Biochemist: How does a nanobody hold a patch where greasy helical side chains sit among charged groups and loop backbone, which cost energy to strip of water? Our target is a winged helix-turn-helix transcriptional regulator from Erysipelothrix.

Target: MDTNDLSIIYDKLLVIHQMMNNNLNEQARLLGYNTSEYLVLMDLAVHPDTDLTSLYSRLGMKKSAVSKIVQNLVERDIITRQEDLDDKRKVHLALSESIANTICKHSAVKQAFAGIEQKPCDLANIQNALDDVIAMLDSKNQIL

Starting nanobody: EVQLVESGGGLVQAGGSLRLSCVASGITISDNFMAWYRQPPGNERDWVATIFRDSGRYADSVKGRFTVSRDNAKNTLYLQMNSLEPEDTATYYCWDISEDIWGQGTLVTVSS

Backbone model:
């Protein structure tokens, strides 16, 4: 495998990462959140009535960081936290309906890919290439 | 039909004040993210302020001079604009972010 080709792939991944961060920052700022808070809100919008463990595992973030974010959002009445009726050690997290609706209508995915119809591409090939890159990076590593 | 209708624009001298209104019909805005944007002549729309519940956020250029608020009983969003400057001259638009609905705009002209 050519070391120059790997460097090109790595550089492209860094550009993609920066572009996605910029997209997330813009969407978060629109609603008055920072990016980490917005990532939590996006996850809750797609996975209603989840728990803290599932949340930080899906996000690939540290439990302590997600717990602080969730606590702050609960104090602001953005997220509700309720004990499970059958097992009080289990806690359910839910996003307010208005915020979930807003995130769904102003999807970061939709914004990130605005204008895709102007530059047609083969989505299947892109998905396969990204799967290959993920596999290359995950040979000895954790899967998120 | 769902509509947002802005009013309250007009001609005002620098240092003056105006209050803009955005009346919503066909939807209830009380728990929606609402925003004010403005479009200066020959330029793109710029963010002015956003409100969710009782918490407002402002662009640096208007902070301390503009106040966003709403009256849920009247289903109306307000923008109180004080200490107006010629640079505030623009068409002001109300945006219900949660429903992705824009109003038609109201023109504000600030003369020196």
């Amino acid at each position: 495998m050519d070391t120059n080709d790997l460097s090109i792939i790595y550089d492209k991944l860094l550009v993609i990462h920066q572009m996605m961060n910029n997209n997330l920052n813009e969407q978060a700022r629109l609603l008055g959140y920072n990016t980490s808070e917005y990532l939590v809100l996006m996850d809750l919008a797609v996975h209603p009535d989840t728990d803290l463990t599932s949340l930080y595992s899906r996000l690939g973030m540290k439990k302590s960081a997600v717990s602080k974010i969730v606590q702050n959002l609960v104090e602001r009445d953005i997220i509700t936290r309720q004990e499970d009726l059958d097992d009080k050690r289990k806690v359910h997290l839910a996003l307010s309906e208005s915020i979930a609706n807003t995130i769904c209508k102003h999807s970061a995915v939709k914004q990130a890919f605005a204008g895709i119809e102007q530059k047609p591409c083969d989505l299947a090939n892109i998905q396969n290439a990204l799967d290959d890159v993920i596999a290359m990076l995950d040979s000895k590593n954790q899967i998120l | 039909e769902v509509q947002l209708v802005e009013s309250g624009g007009g001609l005002v001298q620098a240092g003056g004040s105006l209050r803009l209104s955005c009346v919503a019909s066909g939807i209830t805005i009380s728990d929606n993210f609402m925003a004010w944007y403005r479009q200066p002549p020959g330029n793109e729309r710029d963010w002015v302020a956003t409100i969710f519940r009782d918490s407002g956020r402002y662009a640096d250029s208007v902070k301390g001079r503009f106040t966003v608020s709403r009256d849920n009983a009247k289903n109306t969003l307000y923008l109180q604009m004080n200490s107006l400057e010629p640079e505030d001259t623009a068409t002001y638009y109300c945006w219900d972010i949660s429903e992705d609905i824009w109003g038609q705009g109201t023109l504000v002209t600030v003369s020196s």

Structural biologist: It needs both hydrophobic cover and polar partners. Every structure and binding effect we discuss is computed, not measured. Numbering runs sequentially along each chain, without an antibody scheme.

Biochemist: The first step is I97->L in the binder's CDR3. Isoleucine touches target L30, L31 and H106, with a backbone hydrogen bond to H106. Does predicted affinity go up or down?

Structural biologist: Down, and no reliable pose emerges. Moving the side-chain branch probably spoils the fit in these surroundings.

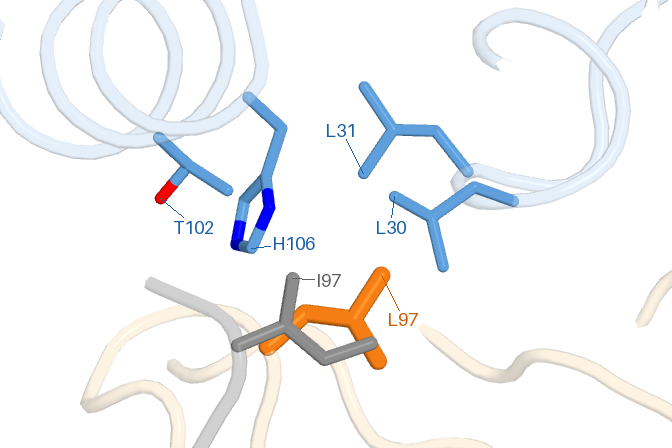
I97->L near target L30, L31, T102 and H106, with the old side chain gray, the new orange and target residues blue. In every panel, a dashed line is a polar contact in that particular model; some don't hold up in repeat predictions, and the text doesn't count them.

Biochemist: Next is F52->E/R57->N/S98->N. In CDR2, F52 rests on target I99 and R57 on target G32; binder S98, in CDR3, hydrogen-bonds to target T102. Would this variant lose grip?

Structural biologist: Yes, its predicted grip loosens, and its placement is uncertain. A carboxylate may suit I99 poorly, but the replacements aren't separable.

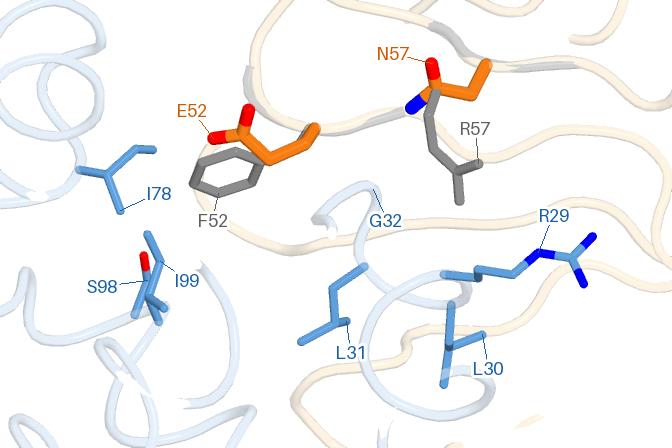
F52->E and R57->N overlaid on the earlier pose, near target G32 and I99.

Biochemist: Assess D31->N/S98->T/D100->R. D31, in CDR1, hydrogen-bonds to target S98, binder S98 to target T102, and D100, in CDR3, touches target H106.

Structural biologist: It likely loses much affinity, with no dependable pose. Arginine might repel target K105, though any of the three could be responsible.

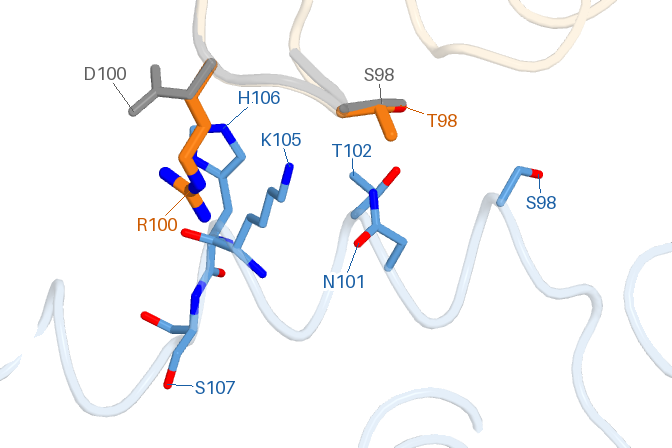
S98->T and D100->R overlaid on the earlier pose, near target T102, K105 and H106.

Biochemist: True or false: S98->A alone, removing the binder hydroxyl beside target T102, changes binding very little.

Structural biologist: False; predicted binding deteriorates sharply, leaving no credible pose. This starting interface seems to depend on serine's hydrogen bond.

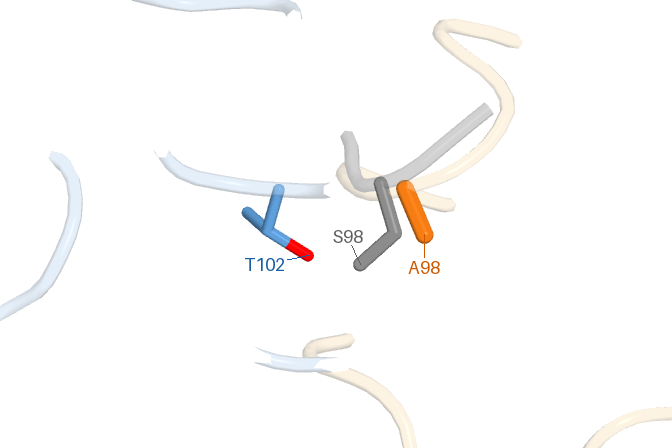
S98->A beside target T102.

Biochemist: Evaluate F52->I/R57->G/S98->D, at the positions touching target I99, G32 and T102, respectively.

Structural biologist: Computed affinity decreases, and the pose is unresolved. Smaller CDR2 side chains may cover less, or aspartate may substitute poorly for serine. The starting design remains the baseline.

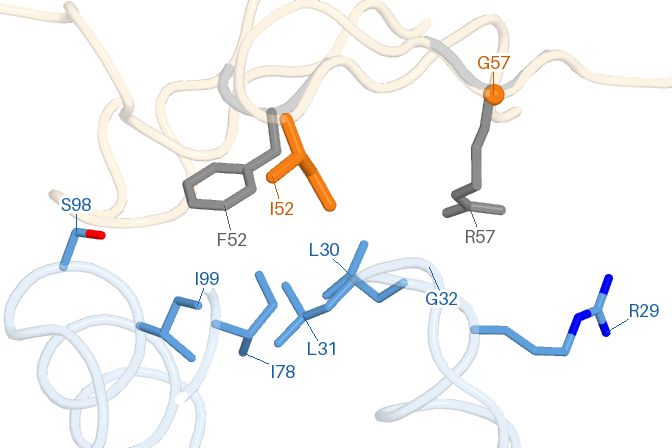
F52->I and R57->G overlaid on the earlier pose, near target G32 and I99.

Biochemist: Consider N32->V/W95->T/I97->L. N32, in CDR1, has no steady contact; W95, in CDR3, lies against target L30 and H106; I97 touches those and L31. Does stronger binding result?

Structural biologist: Yes, in the prediction, so this becomes the baseline. V32 grazes target S98, T95 has no steady contact, and L97 meets target H106. Binder W47 now touches target L30, while binder R53 and Y58 gain hydrogen bonds to target R76 and R29. Binder S98's bond to T102 is among the contacts lost. Leucine alone was unfavorable, so its companions probably allow the binder to reseat.

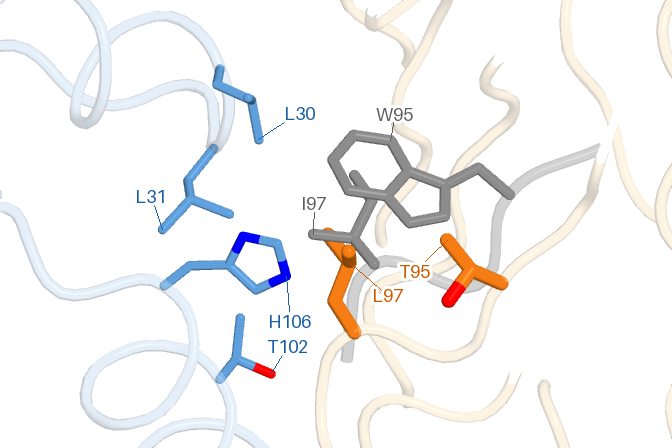
I97->L and W95->T near target L30, L31, T102 and H106.

Biochemist: R53, in CDR2, hydrogen-bonds to the backbone of target R76 and D77. Does R53->K push affinity up or down?

Structural biologist: Down, as modelled. Lysine keeps the R76 bond and forms a salt bridge with D77, but loses that residue's backbone. Arginine's broad guanidinium perhaps spans the two carbonyls better.

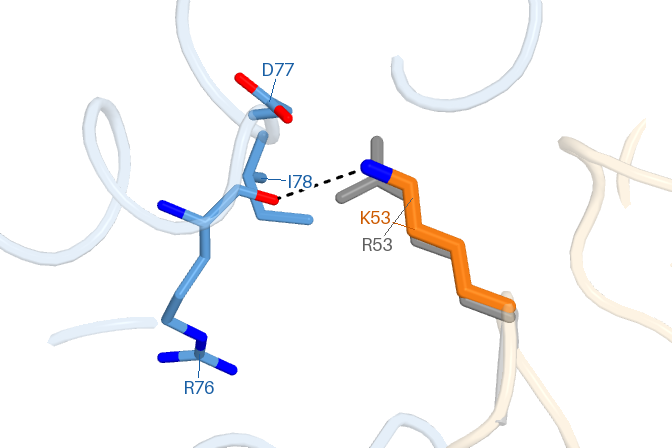
R53->K near target R76, D77 and I78.

Biochemist: Binder L97 leans on target H106. If the L97->F variant were made, would it lose grip?

Structural biologist: Yes, the predicted loss is large, with no trustworthy pose. The rigid ring may be too bulky here.

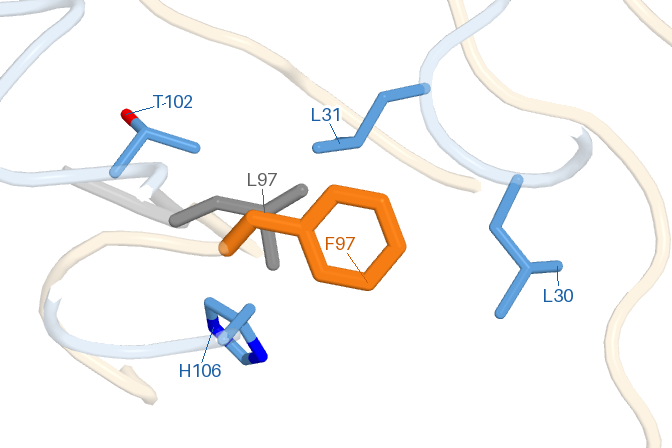
L97->F near target L30, L31, T102 and H106.

Biochemist: Assess D100->N, where the binder's aspartate only brushes target K105.

Structural biologist: Likely to lose affinity. Asparagine brushes K105 too, so contacts don't explain it; lost attraction to the lysine might.

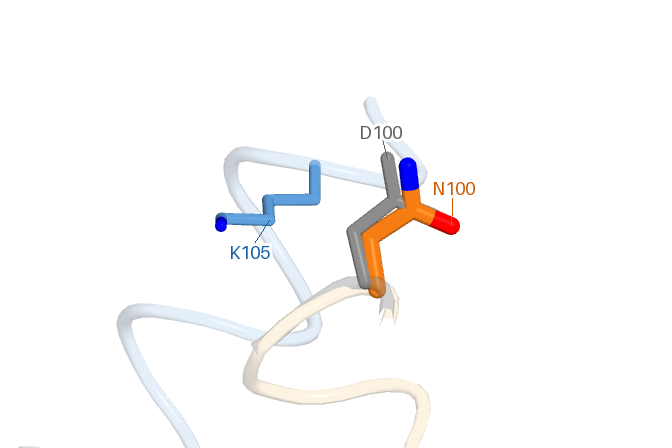
D100->N beside target K105.

Biochemist: F33, in CDR1, sits against target L31, Y33 and T102. True or false: F33->Q changes binding very little.

Structural biologist: False; predicted binding improves, and this becomes the baseline. Glutamine hydrogen-bonds to target Y33, makes a backbone bond to target S98 and touches target I99. In the binder's framework, Y37 bonds to target L30's backbone, D46 pairs with target R29, and W47 reaches target G32. Binder D31, T50 and R53 each lose a hydrogen bond. A slimmer polar side chain apparently satisfies the tyrosine and lets the framework settle in.

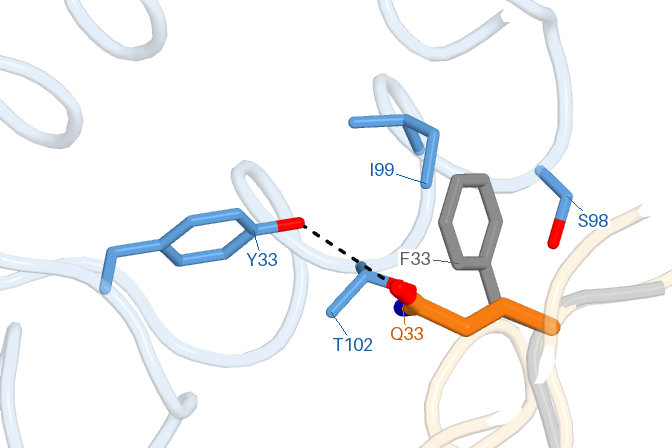
F33->Q near target Y33, S98, I99 and T102, with the old binder overlaid on the new pose.

Biochemist: Binder D100 now rests on target H106. Evaluate D100->E.

Structural biologist: Computed affinity decreases steeply. Glutamate touches target K105 and H106, but binder L97 stops packing against H106. The charge is unchanged, so the extra length may displace the leucine.

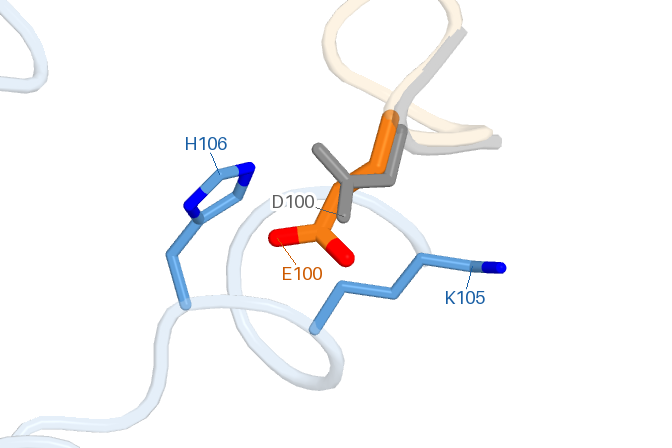
D100->E near target K105 and H106.

Biochemist: In this baseline, L97 touches target T102 and H106, with a backbone bond to H106. Does L97->F strengthen binding here?

Structural biologist: No, predicted binding weakens greatly, again without a reliable pose. The ring seems to fit neither setting.

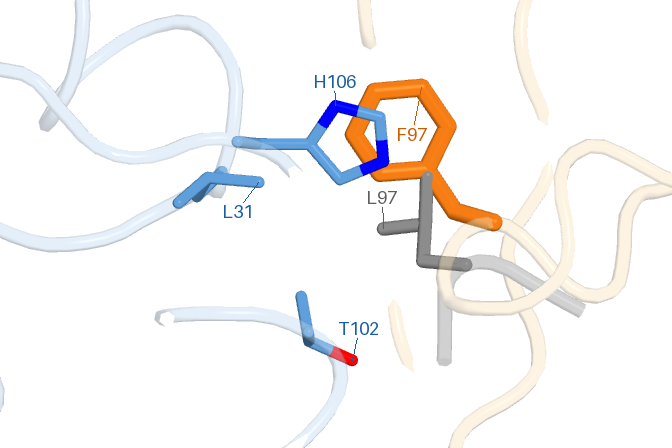
L97->F near target L31, T102 and H106.

Biochemist: Take F52->M/L97->G/D100->R. F52 now covers target D77, I78, S96 and I99; L97 meets T102 and H106; D100 touches H106. Does affinity go up or down?

Structural biologist: Far down in the prediction, and the pose is uncertain. Losing a ring, removing leucine's side chain and reversing a charge could each contribute.

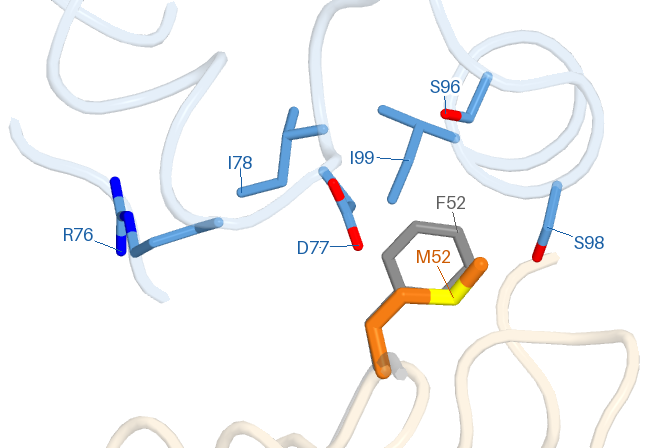
F52->M overlaid on the earlier pose, near target D77, I78, S96 and I99.

Biochemist: S55, in CDR2, touches target R76. Would the S55->G variant lose grip?

Structural biologist: Yes, its modelled grip loosens greatly. Glycine has no steady contact. Binder D54 takes over at R76, while binder F52 shifts toward target Y33, leaving D77, S96 and I99. Added flexibility may unsettle the loop.

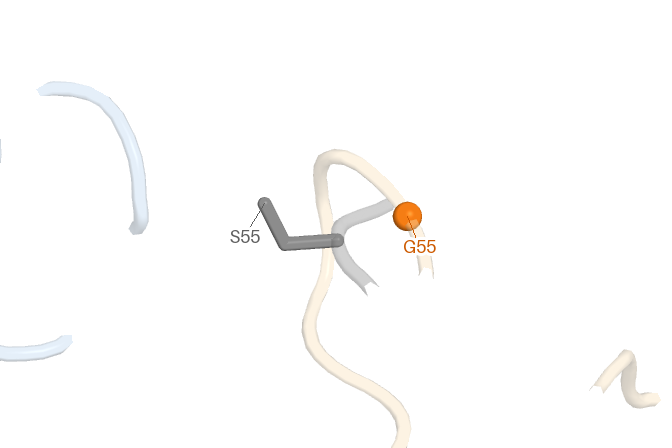
S55->G, with the old binder overlaid on the new pose and no target residue close enough to draw.

Biochemist: Binder R57 bonds to the backbone of target L31 and G32 and touches target Y33, close to the like charge of target R76. Assess R57->Y.

Structural biologist: Likely to lose a great deal of affinity. Tyrosine lies against R76 and hydrogen-bonds to it, and binder F52 gains target S98, but the backbone bonds disappear. They seem to matter more than relieving the repulsion.

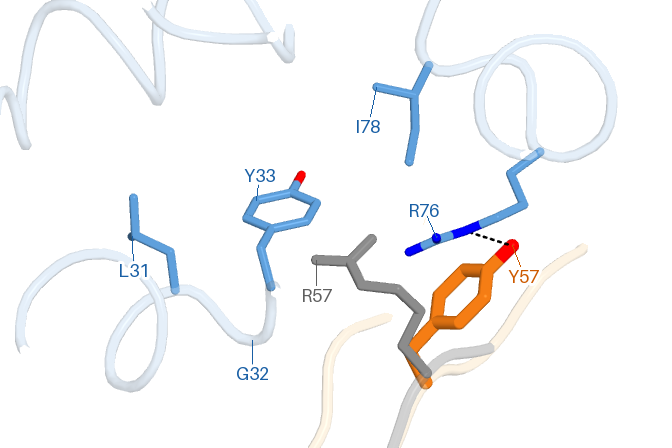
R57->Y near target L31, G32, Y33 and R76.

Biochemist: T50, in CDR2, has no steady contact. True or false: T50->W changes binding very little.

Structural biologist: False; predicted binding improves, and we keep it. Tryptophan hydrogen-bonds to the backbone of target L31 and G32 and packs against target Y33 and I78. Binder R57 gives up L31 and Y33, retains G32 and gains a salt bridge with target E37. The indole probably fills vacant space while supplying a donor.

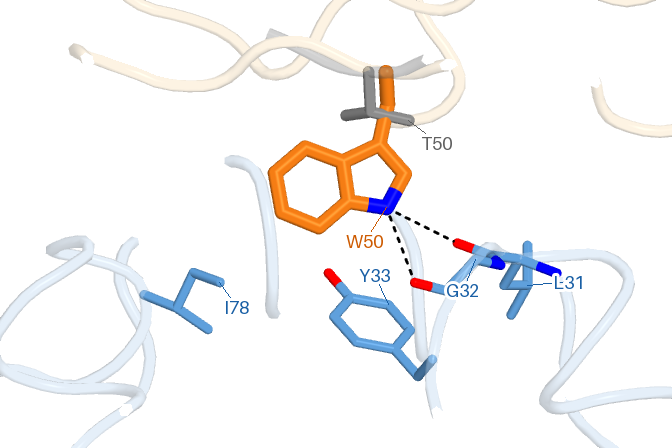
T50->W near target L31, G32, Y33 and I78.

Biochemist: Which design comes out best overall?

Structural biologist: That one, carrying N32->V/F33->Q/T50->W/W95->T/I97->L. Its predicted binding is far better than the start's, and its interface is modelled with confidence.

Final nanobody: EVQLVESGGGLVQAGGSLRLSCVASGITISDVQMAWYRQPPGNERDWVAWIFRDSGRYADSVKGRFTVSRDNAKNTLYLQMNSLEPEDTATYYCTDLSEDIWGQGTLVTVSS

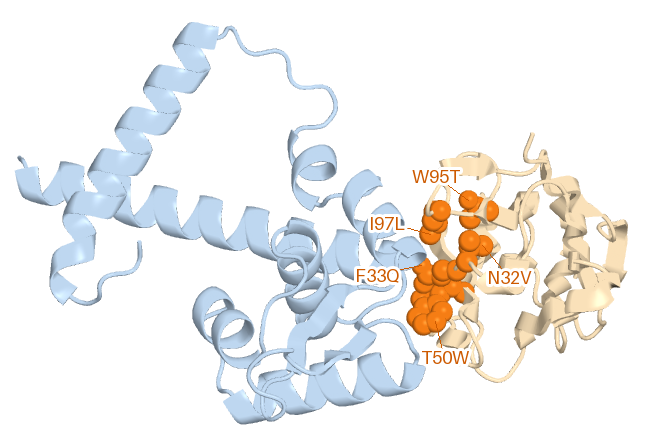
The final complex, target pale blue and binder pale orange, with side chains that differ from the start as orange spheres.

Biochemist: So what does this target want?

Structural biologist: The predictions favor hydrogen-bond donors facing the target's L30 to G32 backbone, supplied by binder Y37, W50 and R57, with W47 packing alongside. They favor a slim amide at binder position 33 for target Y33, and an aromatic F52 over target I78 and I99. Binder D46 and R57 complement target R29 and E37, while binder R53 and S55 sit at target D77 and R76. Near target T102 and H106, they favor serine at binder position 98, a short acid at 100, and leucine at 97, provided V32 and T95 accompany it.

On the binder, they argue against phenylalanine at 97, alanine at 98, glycine at 55, lysine at 53, tyrosine at 57, and lengthening or neutralizing D100. A new contact can cost more than it brings if it displaces an existing one.